# Antibody variants against a proteasome assembly chaperone family protein

The target is a proteasome assembly chaperone family protein from Candidatus Bathyarchaeota archaeon: MSLKFSEKTVTIEEKTLHGSICELENAVLAFFWVGEKPKLGGLSVTLPDRSSSQLLGDRGEMLSRMIGERIASGFDKIALVSTNLPMGFEGKPVLGLLNELLNDGKE

The starting antibody Fv, with VH and VL each numbered sequentially: VH: QVQLVQSGAEVKKPGASVKVSCKAFGYRFTNFHIHWVRQAPGQGLEWVGWIFPRTGRTNYAQKFQGRVTMTRDTSISTAYMELSRLRSDDTAVYYCARFNFVTESFDIWGQGTMVTVSS VL: DIQMTQSPSSVSASVGDRVTIACRASESLGSYFNWYQQRPGKAPQLLIYAISDLQSGVPSRFSGSGSGTDFTLTINSLQPEDFATYYCQQVDSDPLTFGGGTKLEIK

A model of the two together, with the target as the first chain:
């Protein structure tokens, strides 16, 4: 049995934002990065009650925690979220890409 | 095109039950909660509860606990709300709405189902 | 339960006017606050989410603001199609609750 990732990209001001999501029985893994190669960035874990911990990363990465809160409550699962984004990158495109990932699958 | 389509209007007598359906189109039904909201004639919006289609978990407003049952059939992307022991003050339009947890809002609403309970 | 109090319950205004609708929550909310528009005989439609974010397709004459317990919807340069009832909503905790509505009537 292998992990299945759903993947989407969007181009913003000549930068390619990637999003990748994998649902496990008890967790959701989500990775967002800019550039061609996948990169781990700030990494947070969030429980369904929205309590969260920062596991790795830089300061000021409220975005990965905010995404984690939404994923955890929405899926009712643990959310593990990584964001590797340029300084000052807007959060709304990342949420938009998450929305596309969530709407694009088949059951 | 993302949409929710509800079953047609119902006329019921007090004491009966009604089951309203809500079929989802154009999105992954199991990824989003379906909420039910009702609106009595000339009145505001009243939250009834939600179902999570993936798990079948529900949460009901206390006012409806014991009289409402929410279910789903994931094979046809359809949610149901059944309200029992109907009273005349249950006369309302019943809406289903998708809760989009990315925006944390009801971003898609069904057209509504009028349920009339005549005394 | 979080109560949402809207004021005014109705307002009469002319095309081109600026209209402001207030909503107060009984407890402090984060960004878990939305506005809906309901035209006569129609289902509600999402207008604004997260206090100030306009839903896709909503004209820029609509704006939302506020924090804590006090929130405001503003319609600049009222148009004939804005004749509707407006509802605020909190999504911080179950049970989700709505304001009582503000009916906007054209003079």
């Amino acid at each position: 049995m292998s992990l299945k990732f759903s993947e989407k990209t969007v181009t913003i001001e000549e930068k390619t934002l990637h999003g990748s999501i994998c649902e496990l029985e008890n967790a959701v893994l989500a990775f967002f990065w800019v550039g061609e190669k996948p990169k781990l960035g700030g990494l947070s874990v969030t429980l369904p009650d929205r309590s969260s911990s920062q596991l790795l990363g830089d300061r000021g990465e409220m975005l990965s925690r905010m995404i984690g809160e939404r994923i955890a409550s929405g899926f009712d699962k643990i959310a593990l979220v990584s964001t590797n984004l340029p300084m000052g990158f807007e959060g709304k495109p990342v949420l938009g890409l998450l929305n596309e990932l969530l709407n694009d699958g088949k059951e | 095109q993302v949409q929710l389509v509800q079953s047609g209007a119902e006329v019921k007598k007090p004491g009966a039950s009604v089951k309203v359906s809500c079929k989802a189109f154009g999105y992954r039904f199991t990824n989003f909660h379906i909420h039910w909201v009702r609106q009595a004639p000339g009145q505001g919006l009243e939250w009834v509860g939600w179902i999570f289609p993936r798990t079948g978990r529900t949460n009901y407003a206390q006012k409806f606990q014991g009289r409402v049952t929410m279910t789903r059939d994931t094979s046809i992307s359809t949610a149901y709300m059944e309200l029992s022991r109907l009273r005349s003050d249950d006369t309302a339009v019943y809406y289903c709405a998708r809760f989009n947890f990315v925006t944390e809002s009801f971003d898609i609403w069904g057209q509504g189902t009028m349920v009339t309970v005549s005394s | 339960d979080i109560q949402m109090t809207q004021s005014p319950s109705s307002v009469s205004a002319s095309v081109g006017d600026r209209v402001t609708i207030a909503c107060r929550a009984s407890e402090s909310l984060g960004s878990y606050f939305n506005w809906y528009q309901q035209r006569p005989g129609k289902a509600p439609q999402l207008l604004i989410y997260a206090i100030s974010d306009l839903q896709s397709g909503v004209p820029s004459r609509f704006s939302g603001s506020g924090s804590g317990t006090d929130f405001t919807l503003t319609i600049n340069s009222l148009q004939p199609e804005d004749f509707a009832t407006y509802y605020c909503q909190q999504v911080d905790s179950d049970p989700l609750t709505f304001g009582g509505g503000t009916k906007l009537e054209i003079k």

Every structure and every effect on binding described here comes from computational prediction, and none from measurement.

## VH CDR3 and the neighboring loops

Problem: The starting Fv is our working design. What happens when it takes VH R57K, F101M and V102Y together?

Solution: The candidate scores far below the working design. Originally, VH R57 pairs with target D76, VH F101 lies against target R70, G74, F75 and L102, and VH V102 nestles among target L95, L98 and N99. The mutant cannot be placed reliably, so its contacts are unknown. Losing a ring or crowding the valine's site could each be responsible.

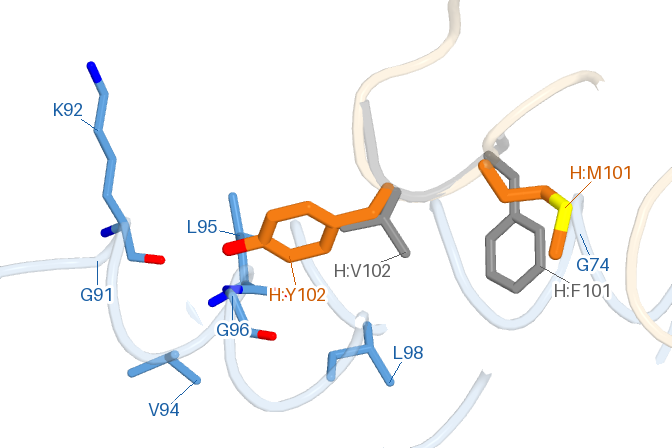
VH V102Y and F101M laid onto the earlier design's pose near target G74, L95 and L98, with old side chains gray, new ones orange and target residues blue. In every panel, a dashed line is a polar contact in that particular model; a bond that most other predictions lack is treated as absent in the text.

Problem: VL Y32 only grazes target R50 and E69. What does VL Y32E do?

Solution: It is predicted to diminish binding. No dependable arrangement of the complex emerges. A glutamate might pair with target R50, but it might also be repelled by target E69, and the tyrosine's faint contacts do not explain the loss.

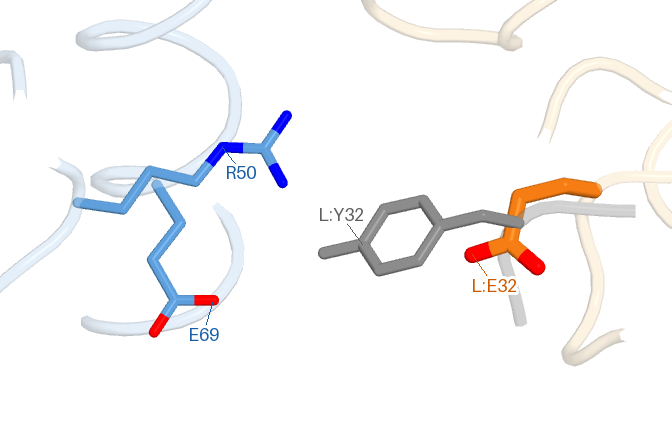
VL Y32E beside target R50 and E69.

Problem: How does the pair VH N31M and V102L fare?

Solution: The modelled interface deteriorates sharply. VH N31 had hydrogen-bonded to the backbone of target L102, and the backbone of VH V102 to target R70, but the new geometry is uncertain. Both replacements of this valine are larger than it, which hints at limited room, though neither is tested alone.

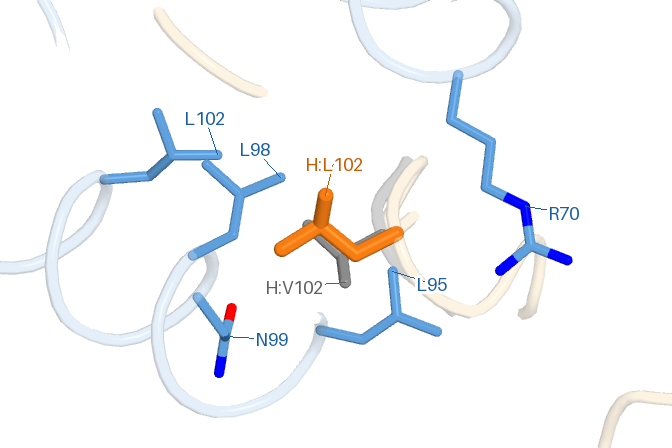
VH V102L among target R70, L95, L98, N99 and L102.

Problem: And what about VH N31Y by itself?

Solution: This mutation is predicted to boost binding greatly. In place of the asparagine's backbone hydrogen bond, the tyrosine rests on target F75 and L102 and hydrogen-bonds to target E23. Nearby, VH R54 trades its salt bridge with target E23 for contact with target K77 and hydrogen bonds to the backbone of target F75 and D76. Covering a hydrophobic patch with a broad ring is a likely source of the gain. This candidate becomes the working design.

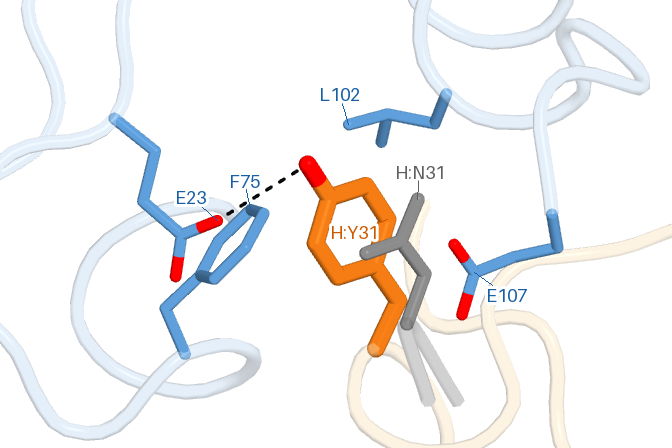
VH N31Y with target E23, F75, L102 and E107.

Problem: Suppose two acidic side chains become neutral, through VH E104W and VL D53Q. What follows?

Solution: The combination is computed to be strongly unfavorable. In the working design, VH E104 just brushes target R70, while VL D53 forms a salt bridge with target K92. The candidate has no trustworthy placement. Lost charge pairing and the bulk of tryptophan are both plausible causes.

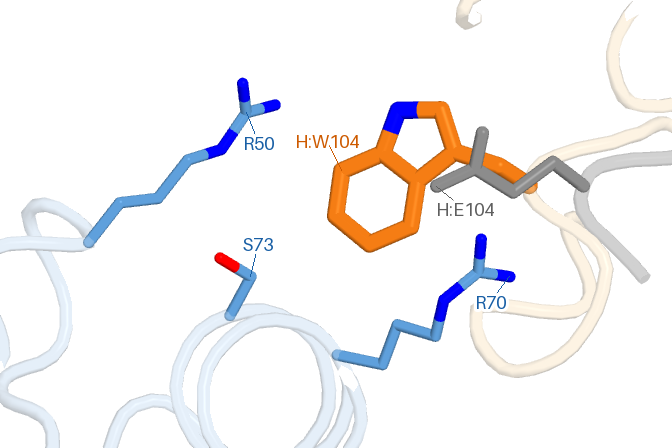
VH E104W near target R50, R70 and S73.

## VH CDR1 and CDR2 around target F75

Problem: Where would you rank a candidate with VH F29K, Y31R and F52Q?

Solution: It scores far below the working design. VH R31 still touches target F75 and L102, and adds a salt bridge to target E23 and hydrogen bonds to the target backbone. VH Q52 exchanges packing on target F75 for a hydrogen bond to the backbone of target G74. VH position 29 makes no lasting target contact either way. Perhaps the new polar bonds cannot repay the lost aromatic packing, or lysine unsettles the loop.

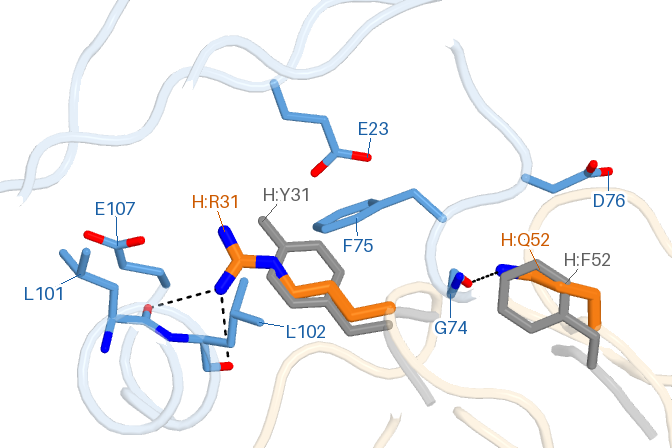
VH Y31R and F52Q with target E23, G74, F75, L101 and L102.

Problem: What do you expect from VH F52M with T55N?

Solution: The modelled interface improves. VH position 52 shifts its packing from target F75 to D76, and VH N55 hydrogen-bonds to that aspartate, which the threonine hardly reached. VH H33 now engages target G74, and VH R28 touches target G105, although VH Y31 loses its hydrogen bond to target E23. The pair may fit the end of this target helix more closely. Both mutations enter the working design.

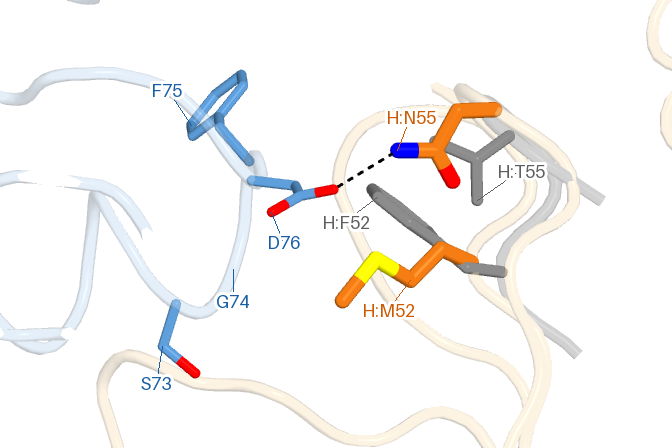
VH F52M and T55N beside target S73, G74, F75 and D76.

Problem: Now take VH R54N, VH T103I and VL D92K. Which way does the prediction move?

Solution: Together they are expected to enhance affinity. VH R54 was by now pairing with target E23 again and lying against target F75 and K77, close to that lysine's positive charge. VH N54 instead hydrogen-bonds to the backbone of target F75. VH position 103 goes from skimming target N99 to skimming target R70, and VL position 92 has no stable contact in either form. Relief of repulsion is a reasonable guess, but no mutation is isolated. All three are carried forward.

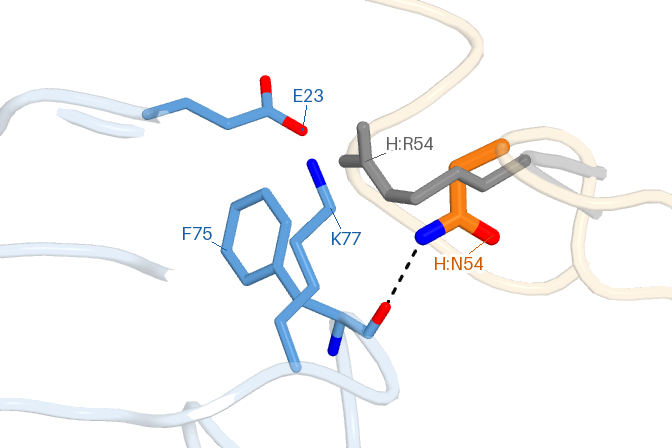
VH R54N near target E23, F75 and K77.

Problem: How does VH Y31M compare with this working design?

Solution: It is computed to be unfavorable. Methionine touches target F75 and L102 just as tyrosine does, and VH R28 even gains a salt bridge to target E23. The contacts alone therefore do not explain the drop. A rigid, flat ring may cover this patch better than a flexible chain.

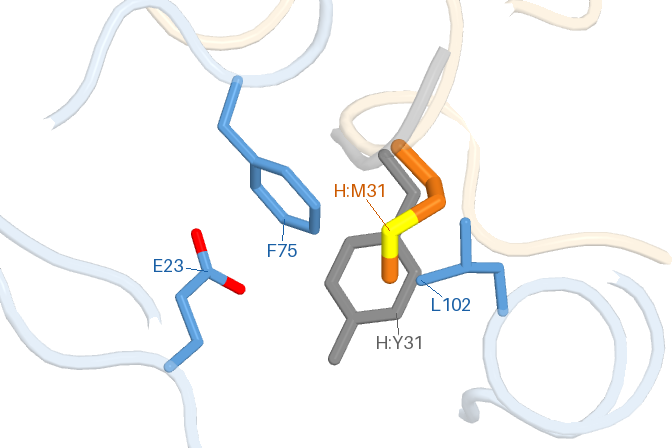
VH Y31M with target E23, F75 and L102.

## The target's C-terminal helix and tail

Problem: What is the effect of VH F32S combined with VL D53W?

Solution: Predicted binding diminishes. VH F32 had leaned on target L102 and N103, contacts that the small serine does not keep. VL W53 touches target K92 but cannot form the aspartate's salt bridge. VH F101 also loses touch with target I71, while VH Y31 regains its hydrogen bond to target E23. Either mutation could account for the cost.

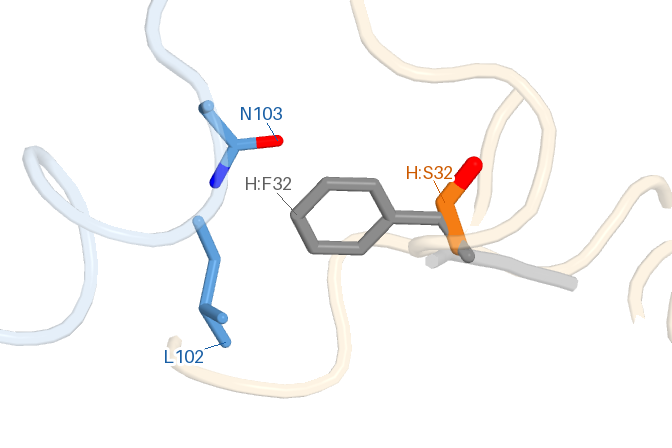
VH F32S beside target L102 and N103.

Problem: Consider VH R28Y, F101D and E104Q. How does this candidate score?

Solution: It falls far below the working design. The mutations remove the charges that pair VH R28 with target E107 and VH E104 with target R70. They also put an aspartate where VH F101 meets hydrophobic target I71, F75 and L102. Burying a charge there would probably be costly, but the modelled complex is too uncertain to show new contacts.

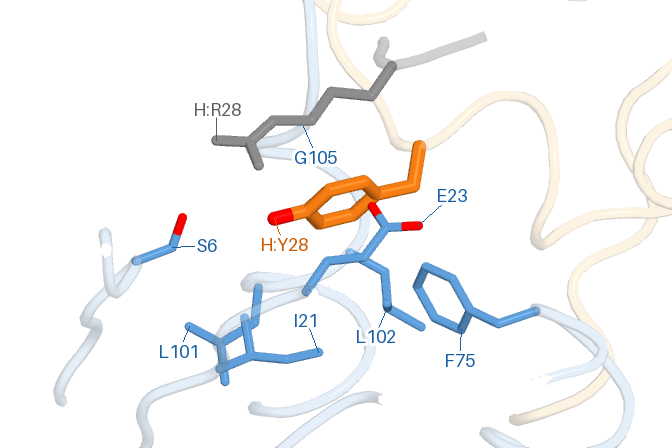
VH R28Y with target E23, F75, L102 and G105 among the surrounding residues.

Problem: What comes of VH G26L, R28L and F32Y?

Solution: The set is expected to reduce affinity. VH L26 reaches target E107, which the glycine did not, and VH L28 lies against target G105 and K106, but the arginine's salt bridge to target E107 is gone. VH Y32 hydrogen-bonds to target N103 in place of the phenylalanine's packing, and VH R98 loses its own bond to that asparagine. Leucines may be poor partners for this charged tail.

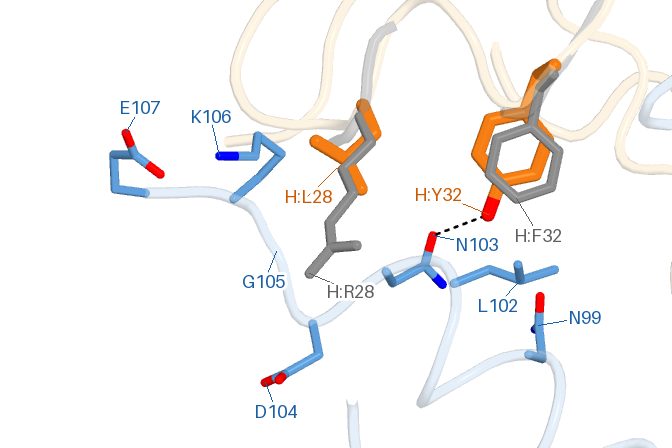
VH R28L and F32Y along target L102, N103, G105, K106 and E107.

## The VL loops and the VH rim

Problem: What does the single mutation VL F33L do?

Solution: Predicted binding is essentially unchanged. Neither side chain makes a persistent contact with the target, which fits the neutral result. The working design keeps its phenylalanine.

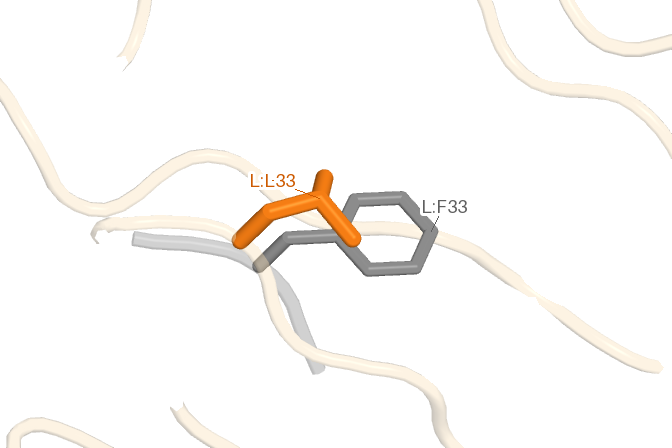
VL F33L, with no target residue close enough to be drawn.

Problem: How about VH F32Y and R57K together with VL D53G?

Solution: The modelled interface deteriorates. VH K57 preserves the salt bridge to target D76, and VH H33 gains a hydrogen bond to the backbone of target S73, but VL G53 gives up the pairing with target K92. Once again VH Y32 bonds to target N103 while VH R98 lets go, suggesting that the added hydroxyl competes for an existing partner.

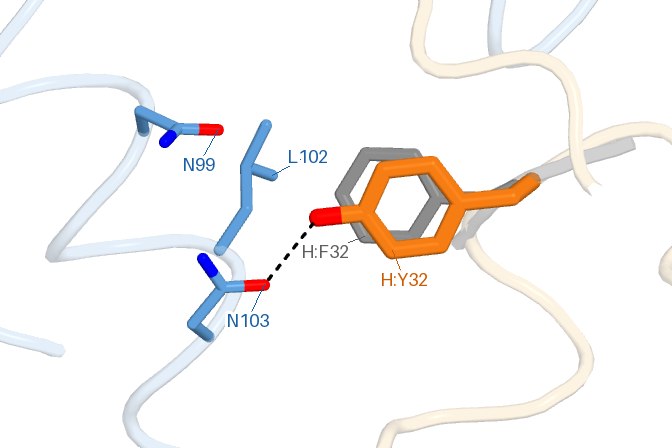
VH F32Y near target N99, L102 and N103.

Problem: What would you predict for VH R28G, Y31R and N55D?

Solution: Affinity is expected to drop steeply. VH R31 pairs with target E23 and still touches target F75 and L102, but VH G28 cannot hold target E107. VH D55 loses the asparagine's hydrogen bond to target D76, plausibly because the two acids repel. The neighboring contacts of VH H33 with target G74 and VH M52 with target D76 vanish too.

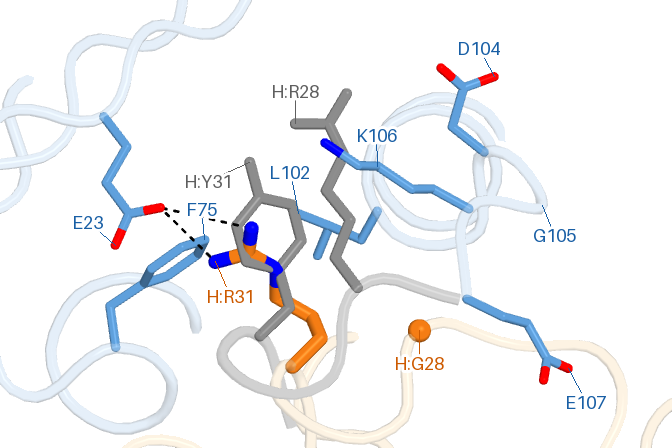
VH Y31R and R28G with target E23, F75, L102, K106 and E107.

Problem: Where do VH R28N, F32Y and N54K leave the design?

Solution: They are computed to be highly unfavorable. VH N28 only skims the tail where arginine made a salt bridge. VH Y32 keeps contact with target L102, but again takes over target N103 from VH R98. VH K54 swaps the hydrogen bond to the backbone of target F75 for a salt bridge with target E23, bringing positive charge back beside target K77. Each change could contribute.

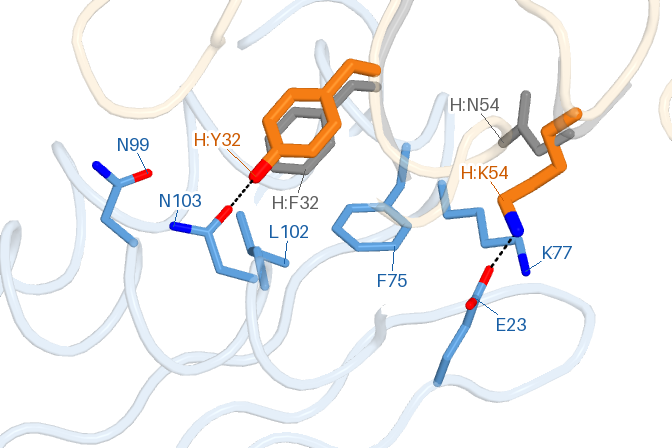
VH F32Y and N54K with target E23, F75, K77, L102 and N103.

Problem: What happens with VH H33S, M52H and R98H?

Solution: The candidate scores far below the working design. VH S33 loses the histidine's packing and backbone hydrogen bond at target G74. VH H52 picks up a bond to that backbone, but without the methionine's contact with target D76. VH H98 no longer bonds to target N103. The shorter side chains at VH positions 33 and 98 probably lack the reach, though the individual costs cannot be separated.

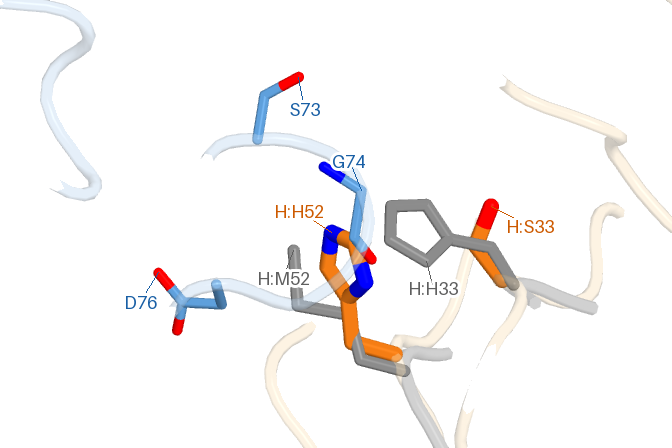
VH M52H and H33S beside target S73, G74 and D76.

## The whole interface

The best design in the series carries VH N31Y, F52M, R54N, T55N and T103I, plus VL D92K. It scores far above the start, and its interface is predicted with confidence.

Its sequence is: VH: QVQLVQSGAEVKKPGASVKVSCKAFGYRFTYFHIHWVRQAPGQGLEWVGWIMPNNGRTNYAQKFQGRVTMTRDTSISTAYMELSRLRSDDTAVYYCARFNFVIESFDIWGQGTMVTVSS VL: DIQMTQSPSSVSASVGDRVTIACRASESLGSYFNWYQQRPGKAPQLLIYAISDLQSGVPSRFSGSGSGTDFTLTINSLQPEDFATYYCQQVKSDPLTFGGGTKLEIK

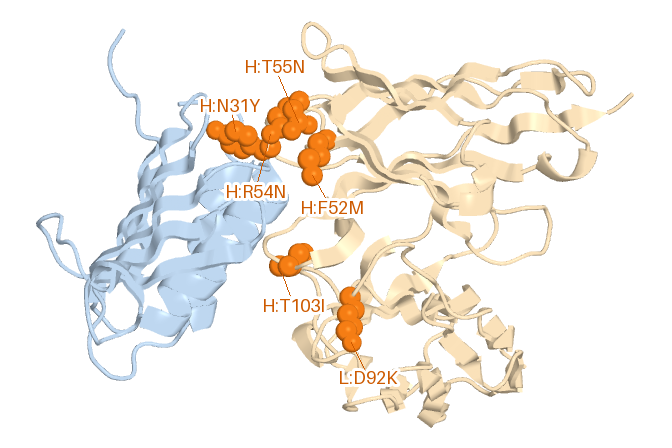
The whole final complex, with the target pale blue, the binder pale orange and side chains that differ from the start as orange spheres.

What does this target want from a binder? The predictions favor aromatic cover over target F75 and L102. The clearest evidence is at VH position 31, where tyrosine outranks both asparagine and methionine in single mutations. VH F101 and F32 extend that cover, and the compact VH V102 sits against target L95 and L98, although these positions change only in combination with others.

Around this core, the predictions favor matched polar partners. VH H33 and N54 bond to the target backbone at G74 and F75, while VH M52, N55 and R57 offer target D76 packing, a neutral hydrogen bond and a positive charge. VH R98 and N100 hydrogen-bond to target N103 and N99. Opposite charges join VH R28 to target E107, VH E104 to target R70, and VL D53 to target K92.

The lower-scoring candidates suggest what to avoid, mostly on the evidence of grouped mutations: removing the core rings, enlarging VH V102, breaking the outer salt bridges, placing an acid at VH position 55 or VL position 32, and adding a hydroxyl to VH F32. A new contact is not enough in itself, since several candidates gain a salt bridge to target E23 and still score below the working design.